Substitutions in a minibinder against a bacterial solute-binding protein

The target is a bacterial solute-binding protein family 3/N-terminal domain-containing protein.

Target sequence: MIPKYKRVLALLLLCGAGIACAREPLVIGVENLHYLPLASHEKGVYRGFARELLDAFAEDLGYKVEYRPLPVPRLYATFLAGQVDFKFPDNANWKREMRAGREIHYSDPVAAYVDGTSVAPARLGAGPQAIRRLGTLGGFTPWPWLERIRAGRPSLSENTSLEALVRQAVAGRVDGVYASVAVIHYQLDHVLKRPGALVFDAALPHSRDHYHLSTLRRPEVVREFNDWMRKNRERIAALRARHGIEKGVPAP

Starting binder sequence: MSKRLRNDAFEFALDVMWYVKSDEDFDGDYSSPKVEALVKEMFDFYAKYFKLKPGDFPEFLELVRAAPTNPNAIQDLYRFIAAQR

Modelled complex:
Amino acid sequence: MIPKYKRVLALLLLCGAGIACAREPLVIGVENLHYLPLASHEKGVYRGFARELLDAFAEDLGYKVEYRPLPVPRLYATFLAGQVDFKFPDNANWKREMRAGREIHYSDPVAAYVDGTSVAPARLGAGPQAIRRLGTLGGFTPWPWLERIRAGRPSLSENTSLEALVRQAVAGRVDGVYASVAVIHYQLDHVLKRPGALVFDAALPHSRDHYHLSTLRRPEVVREFNDWMRKNRERIAALRARHGIEKGVPAP
Amino acid sequence: MSKRLRNDAFEFALDVMWYVKSDEDFDGDYSSPKVEALVKEMFDFYAKYFKLKPGDFPEFLELVRAAPTNPNAIQDLYRFIAAQR
């Protein structure tokens, strides 16, 4: 009697405890950058559009989330070694050599971006030869410019902060800034309070694509994320608009 | 070597230089064991995707360590990486 009762009780308690903890946490590798409105990490606080989007998904689906901010090169190494479950933001076209031979699963598009060259209005339309000094955020690869940079023109001026980078461009200390158009708008509108001081020049080298959530290990969660996005289209559109994640990105 | 492979090698050089420069504990001393450890981590990770051999590491490290006094450090590191492919 007692051994049988103890075994049944232990099984019920184990099942109850197991059910209560059944959903494996989402371990999400994120960039340790200050890149609002997309995301920012500072003093252990991860915030921005990406945080709010992923928290909303996790809450609605009953997941716990662990954000793991890493420097970009280490983030790629950690993700490709399977040491985090997901990477956000991600895109199949980024660092393609390193992705070769991997079966990586990507979500549907989360938000559109343009990585573009922004210039003072007086420089608009002057062409790529007019850019002698190109400013970037350090750790960010200006892919459409790389062949020209390797050939020696423009010279690359890396900066540790987006605010300093944008101030340099406004002051004319660099001839253009290569970064997300939405991020440049954020800096001008909310940090410098200088709207229109730089403008995206679509005739200069740029790249247009989308941010995705990616995984090596949990493709079923990415499928749930896609379904959740479809069911929450208006909510997510409002979130994009509130953060301005696509501000200054030309319509298709 | 294709434009894409040259761009990949140049990105690698940029990544290495930034990985060292952006380290929280980096104090500007490129000769330190900390810098060597950071460079080794990047070298070992990227060696799989480029034809870098273990014997290439000493020269690779010295090219990074030249950064404070070599205005062409990124270009020289890129050329070293590209020459191995």

All structures and outcomes here are computed predictions, and none has been tested by experiment.

Q: Round 1 makes Asn7Leu + Phe10Leu + Gln75Lys in the starting binder, the first parent. Asn7 hydrogen-bonds to target Arg150, Phe10 lies against target Leu146, Ile149 and Arg150, and Gln75 bonds to the target backbone at Ile149. What happens?

A: The set is predicted to be neutral, so the parent stays. Both leucines touch target Leu146, but the hydrogen bonds from positions 7 and 75 disappear. They may be dispensable, or nonpolar contact may offset their loss.

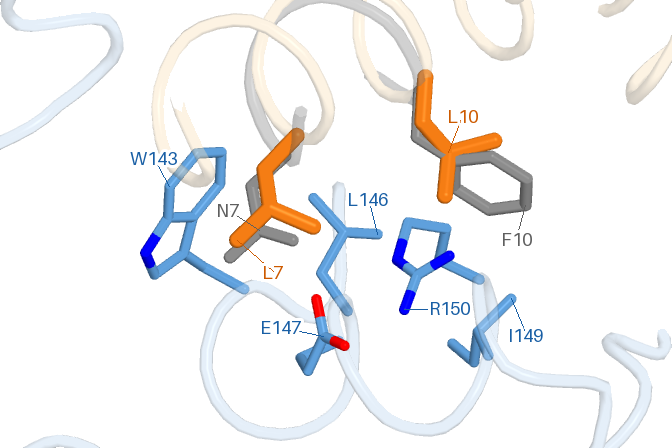
Asn7Leu and Phe10Leu near target Trp143, Leu146 and Arg150, with old side chains gray, new ones orange and target residues blue. These views use one predicted model apiece and draw its polar contacts as dashes; the text counts only contacts that most of the models share.

Q: Round 2 tries Arg6Lys + Trp18Arg. Arg6 sits against the like-charged target Arg150, while Trp18 covers target Gly138, Gly139 and Thr160. How does the pair fare?

A: It is predicted to be beneficial, and the variant becomes the parent. Lys6 still touches target Arg150. Arg18 forms a salt bridge with target Glu158 and hydrogen-bonds to target Thr141 and the Phe140 backbone. Polar pairing with this loop, reduced repulsion at position 6, or both could explain the gain.

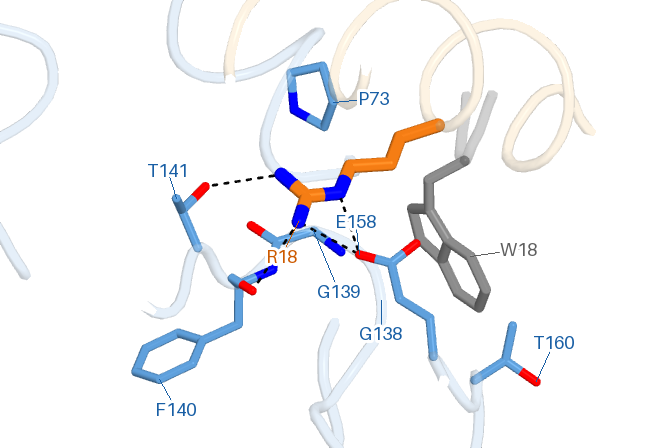
Trp18Arg beside target Gly139, Phe140, Thr141 and Glu158.

Q: Lys6 touches target Arg150, and Glu11 pairs with target Lys95, hydrogen-bonds to Thr141 and rests on Trp143. What does Lys6Phe + Glu11Arg do in round 3?

A: The prediction is strongly deleterious. Phe6 keeps the old contact, but Arg11 merely touches target Thr141. Reversing the charge beside target Lys95 is the likelier cause.

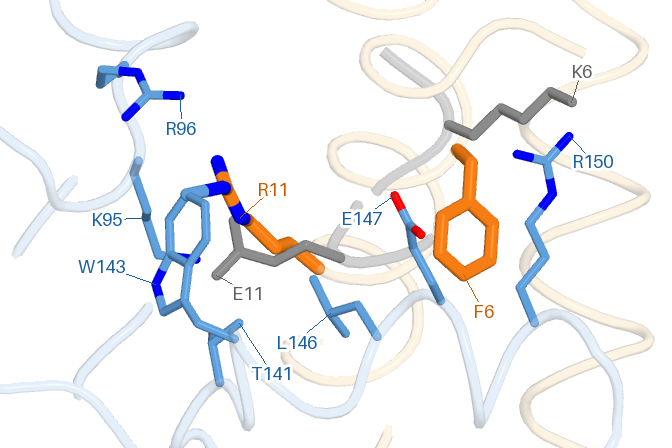
Glu11Arg and Lys6Phe with target Lys95, Thr141, Trp143 and Arg150.

Q: Round 4 brings Asn7Asp + Tyr19Glu + Glu41Leu. Asn7 contacts target Trp143, Leu146 and Arg150, Tyr19 lies on target Pro73 and hydrogen-bonds to Arg74, and Glu41 has no lasting partner. What follows?

A: Together they are predicted to be strongly deleterious. Asp7 and Glu19 gain salt bridges to target Arg150 and Arg74 but leave Trp143 and Pro73, respectively. The new charge pairs may not make up for lost packing.

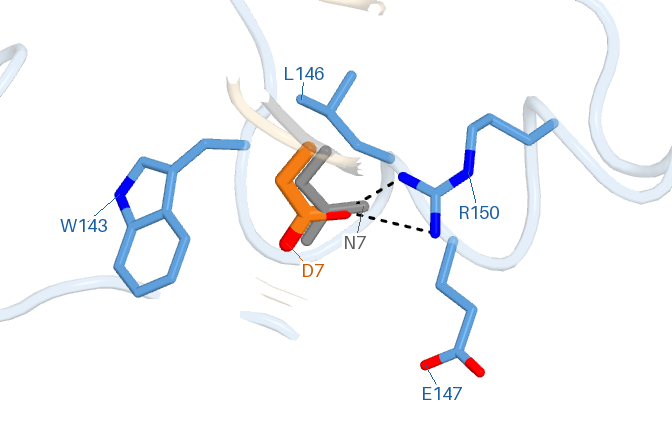
Asn7Asp among target Trp143, Leu146 and Arg150.

Q: What about Arg4Glu + Tyr19Met + Tyr78Arg in round 5? Arg4 touches target Arg96, Tyr19 meets target Pro73 and Arg74, and Tyr78 leans on target Arg150.

A: This too is predicted to be strongly deleterious, and the binder shifts. Glu4 loses contact, Met19 touches target Pro71, Pro73 and Arg74 without a hydrogen bond, and Arg78 puts positive charge beside target Arg150. Any of these could contribute.

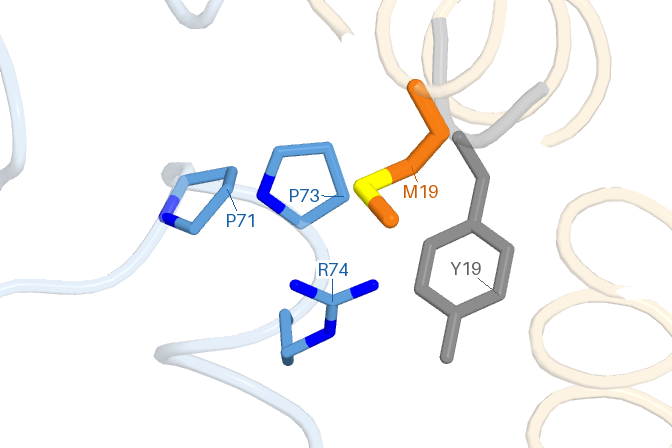
Tyr19Met against target Pro71, Pro73 and Arg74.

Q: Round 6 makes Lys3Thr + Tyr19Phe + Asp23Asn. Lys3 pairs with target Glu147, while target Arg74 has a hydrogen bond with Tyr19 and a salt bridge with Asp23 of the binder. What is the effect?

A: It is predicted to be deleterious. Phe19 preserves the ring packing, but all these polar links vanish, suggesting that at least some of them matter.

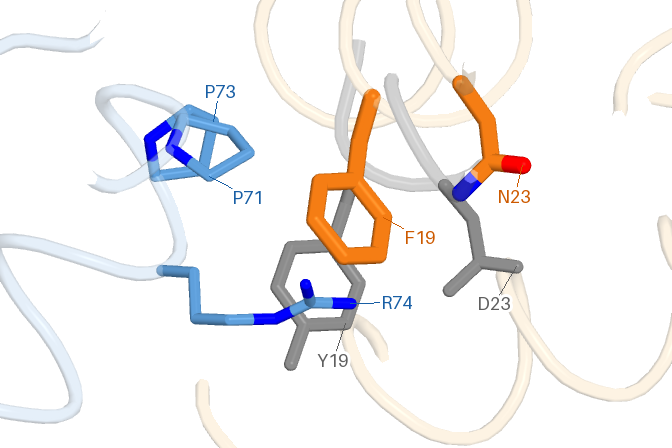
Tyr19Phe and Asp23Asn near target Pro73 and Arg74.

Q: Lys6 touches target Arg150, Glu41 has no stable contact, and Tyr46 rests on target Met98. How does round 7, Lys6Arg + Glu41Leu + Tyr46Arg, turn out?

A: It is predicted to be strongly deleterious. The binder cannot be placed reliably, so no new contacts explain the result. One possibility is that a charged side chain suits the nonpolar target Met98 poorly.

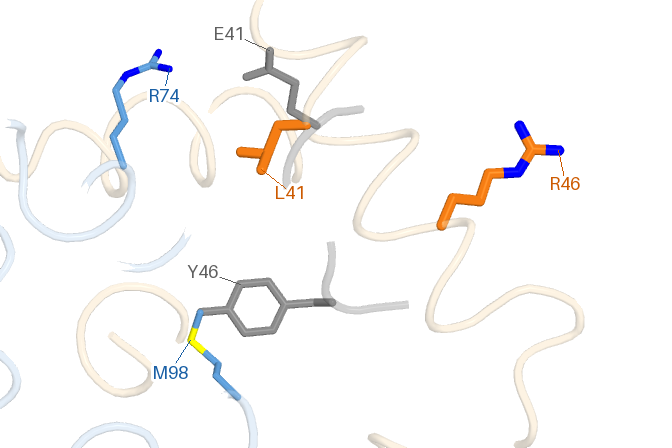
Tyr46Arg and Glu41Leu laid onto the parent's pose, with target Arg74 and Met98.

Q: Round 8 introduces Phe45Leu + Tyr49Phe + Glu62Arg. Phe45 contacts target Ala77, Leu80 and Met98, Tyr49 touches target Glu97, and Glu62 has no regular target partner. What results?

A: The substitutions are predicted to be beneficial and are carried forward. Leu45 retains target Ala77 and Met98, Phe49 adds target Ala100, and Arg62 stays off the target. Trimmer nonpolar side chains may fit this patch better, though no substitution is tested alone.

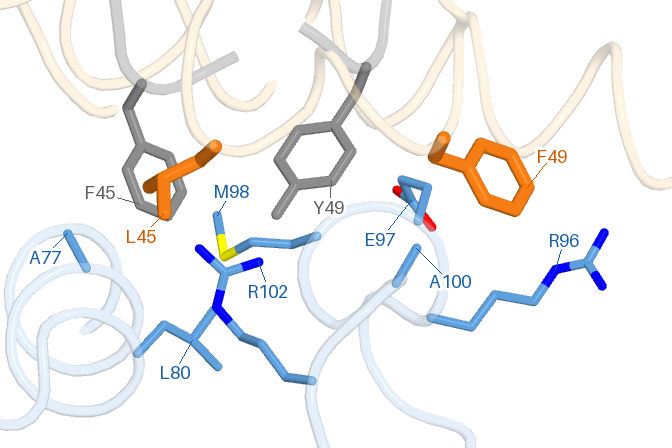
Phe45Leu and Tyr49Phe with target Ala77, Glu97, Met98 and Ala100.

Q: Leu38 grazes target Arg74, Met42 touches target Met98, and the binder's Ile74 makes no lasting contact. What comes of Leu38Asp + Met42Gln + Ile74Thr in round 9?

A: The predicted effect is neutral, and the parent stays. Asp38 takes over a salt bridge to target Arg74 that Glu41 makes in this parent, while Gln42 and Thr74 lack steady partners. Exchanging bridges may bring little net gain.

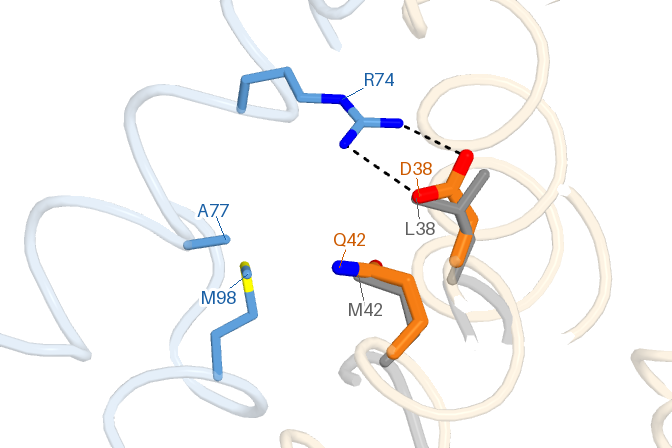
Leu38Asp and Met42Gln near target Arg74, Ala77 and Met98.

Q: Round 10 tests Arg18Met + Phe50Leu. Arg18 makes polar links to target Phe140, Thr141 and Glu158, and Phe50 lies against target Glu97. How does the variant compare?

A: A strongly deleterious effect is predicted, with a shifted pose. Met18 touches target Gly138 and Glu158 without polar bonds, and Leu50 loses contact. Hydrogen bonding from position 18 may help hold the first helix in place.

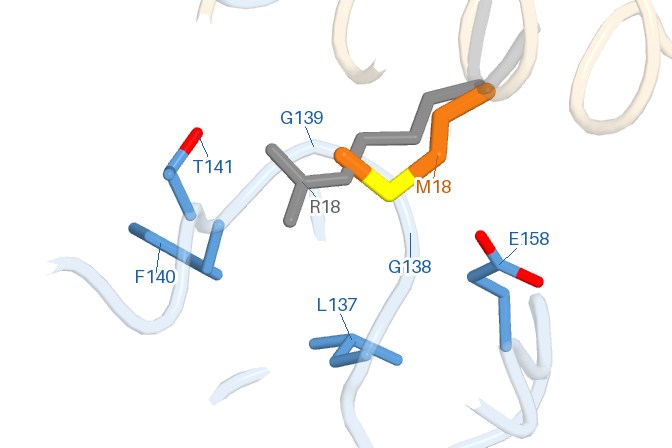
Arg18Met near target Gly138, Thr141 and Glu158, with the parent laid onto the new pose.

Q: Glu41 pairs with target Arg74, Phe49 touches target Glu97 and Ala100, and Phe50 also meets target Glu97. What does round 11, Glu41Trp + Phe49Tyr + Phe50Tyr, give?

A: The combination is predicted to be strongly deleterious. Trp41 trades the salt bridge for contact with target Ala81 and Gln83, Tyr49 bonds to the target backbone at Ala100, and Tyr50 adds target Met98. The lost bridge or the cost of burying hydroxyls may outweigh these additions.

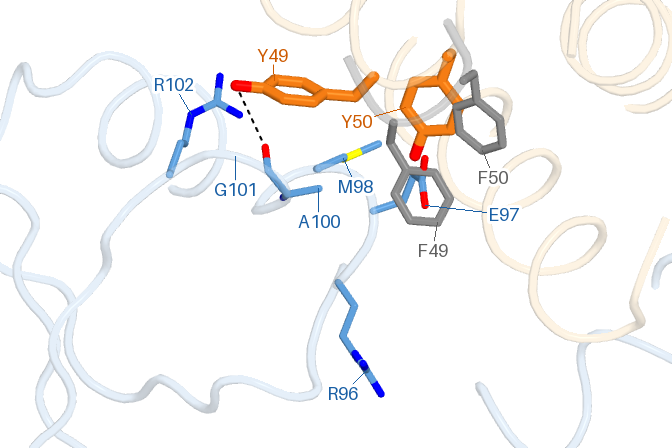
Phe49Tyr and Phe50Tyr beside target Glu97, Met98 and Ala100.

Q: Round 12 applies Arg4Tyr + Phe10Glu + Arg18Leu. Arg4 touches target Arg96, Phe10 covers target Leu146, Ile149 and Arg150, and Arg18 bonds to target Phe140, Thr141 and Glu158. What is the outcome?

A: It is predicted to be strongly deleterious, and the binder sits differently. Tyr4 meets target Trp143, Glu10 pairs with target Arg150, and Leu18 only touches target Glu158. Losing nonpolar packing at position 10 and polar bonds at 18 plausibly unseats the helix.

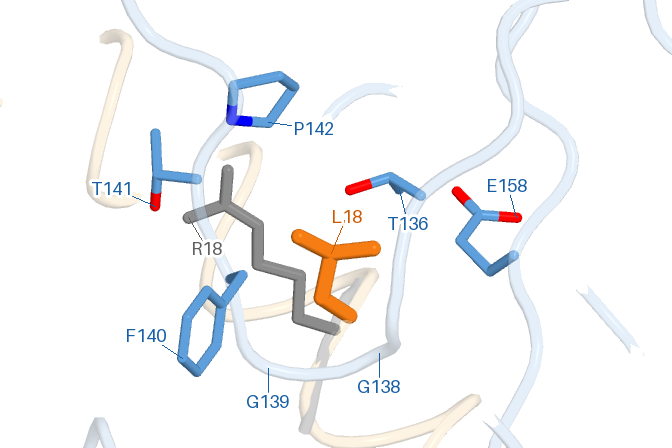
Arg18Leu near target Gly139, Thr141 and Glu158, with the parent laid onto the new pose.

Q: Round 13 combines Arg18Gln + Tyr30Trp + Leu38Asp. Arg18 has those same partners, Tyr30 has no steady one, and Leu38 brushes target Arg74. How do they fare?

A: They are predicted to be beneficial and enter the parent. Gln18 lies on target Gly138 and Gly139 and hydrogen-bonds to Glu158, suggesting that this position needs polarity more than charge. Target Arg74 gains a salt bridge to the binder's Asp38 and hydrogen bonds to Ser22 and the Tyr19 backbone, while releasing Asp23 and Glu41. Trp30 stays off the target. Leu38Asp also appears in the neutral round 9, so the credit remains uncertain.

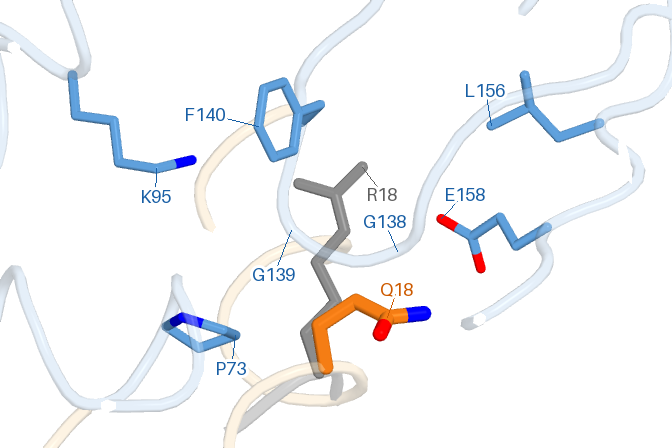
Arg18Gln with target Gly138, Gly139 and Glu158.

Q: Glu11 engages target Lys95, Glu97, Thr141 and Trp143, and Phe49 touches target Glu97 and Ala100. What does Glu11Gln + Phe49Tyr do in round 14?

A: The pair is predicted to be deleterious. Tyr49 keeps the same partners, whereas Gln11 retains only target Thr141. As in round 3, the lost salt bridge to target Lys95 is a likely cause, though the added hydroxyl may contribute.

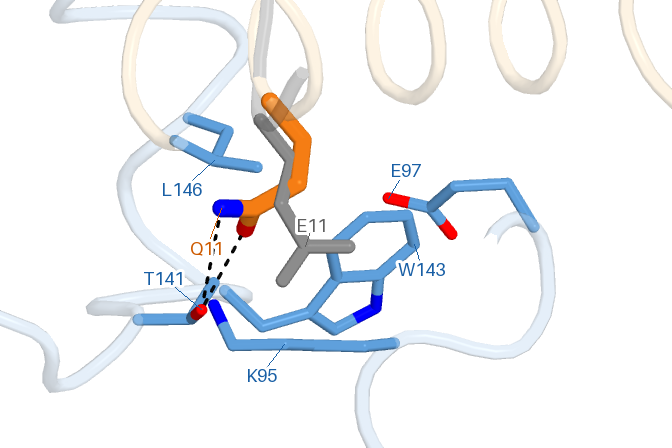
Glu11Gln among target Lys95, Glu97, Thr141 and Trp143.

Q: Round 15 makes Asn7Asp + Ala13Val + Asp76Glu. Of these, only Asn7 steadily contacts the target, at Trp143, Leu146 and Arg150. What happens?

A: The set is predicted to be neutral and is not kept. Asp7 leaves target Trp143 but forms a salt bridge with target Arg150, apparently an even trade. This hints that the loss in round 4 owes more to Tyr19Glu or Glu41Leu.

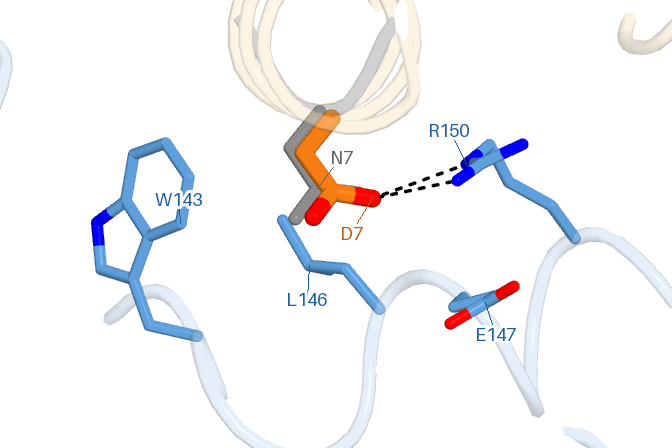
Asn7Asp beside target Trp143, Leu146 and Arg150.

The best design comes from round 13 and is predicted to be far better than the start. It carries Arg6Lys + Trp18Gln + Tyr30Trp + Leu38Asp + Phe45Leu + Tyr49Phe + Glu62Arg.

Final binder sequence: MSKRLKNDAFEFALDVMQYVKSDEDFDGDWSSPKVEADVKEMFDLYAKFFKLKPGDFPEFLRLVRAAPTNPNAIQDLYRFIAAQR

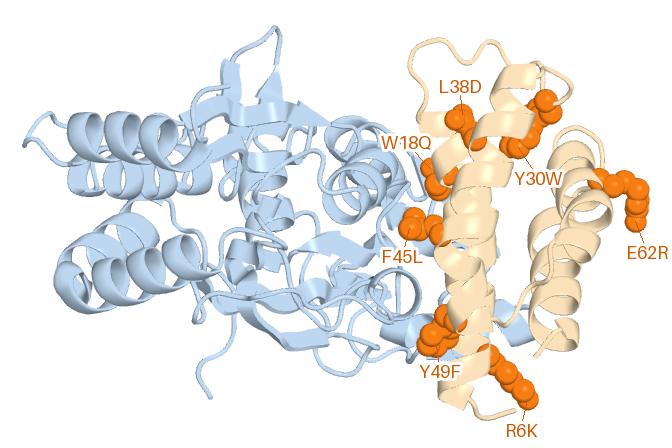
The final complex, with the target pale blue, the binder pale orange and side chains that differ from the start as orange spheres.

On the binder's first helix, the predictions favor glutamate at 11 facing target Lys95, a hydrogen-bonding side chain at 18 facing target Glu158, and tyrosine at 19 against target Pro73 and Arg74. Position 10 appears to suit a nonpolar residue beside target Leu146, while position 7 is more tolerant. On the second helix, they favor an acid at 38 or 41 for target Arg74, with Leu45, Tyr46, Phe49 and Phe50 covering the target patch of Ala77, Glu97, Met98 and Ala100.

The predictions disfavor variants that remove the acid at 11, put methionine or leucine at 18, replace Tyr19, or place arginine at 46 or 78. Because the substitutions come in groups, each preference remains an inference.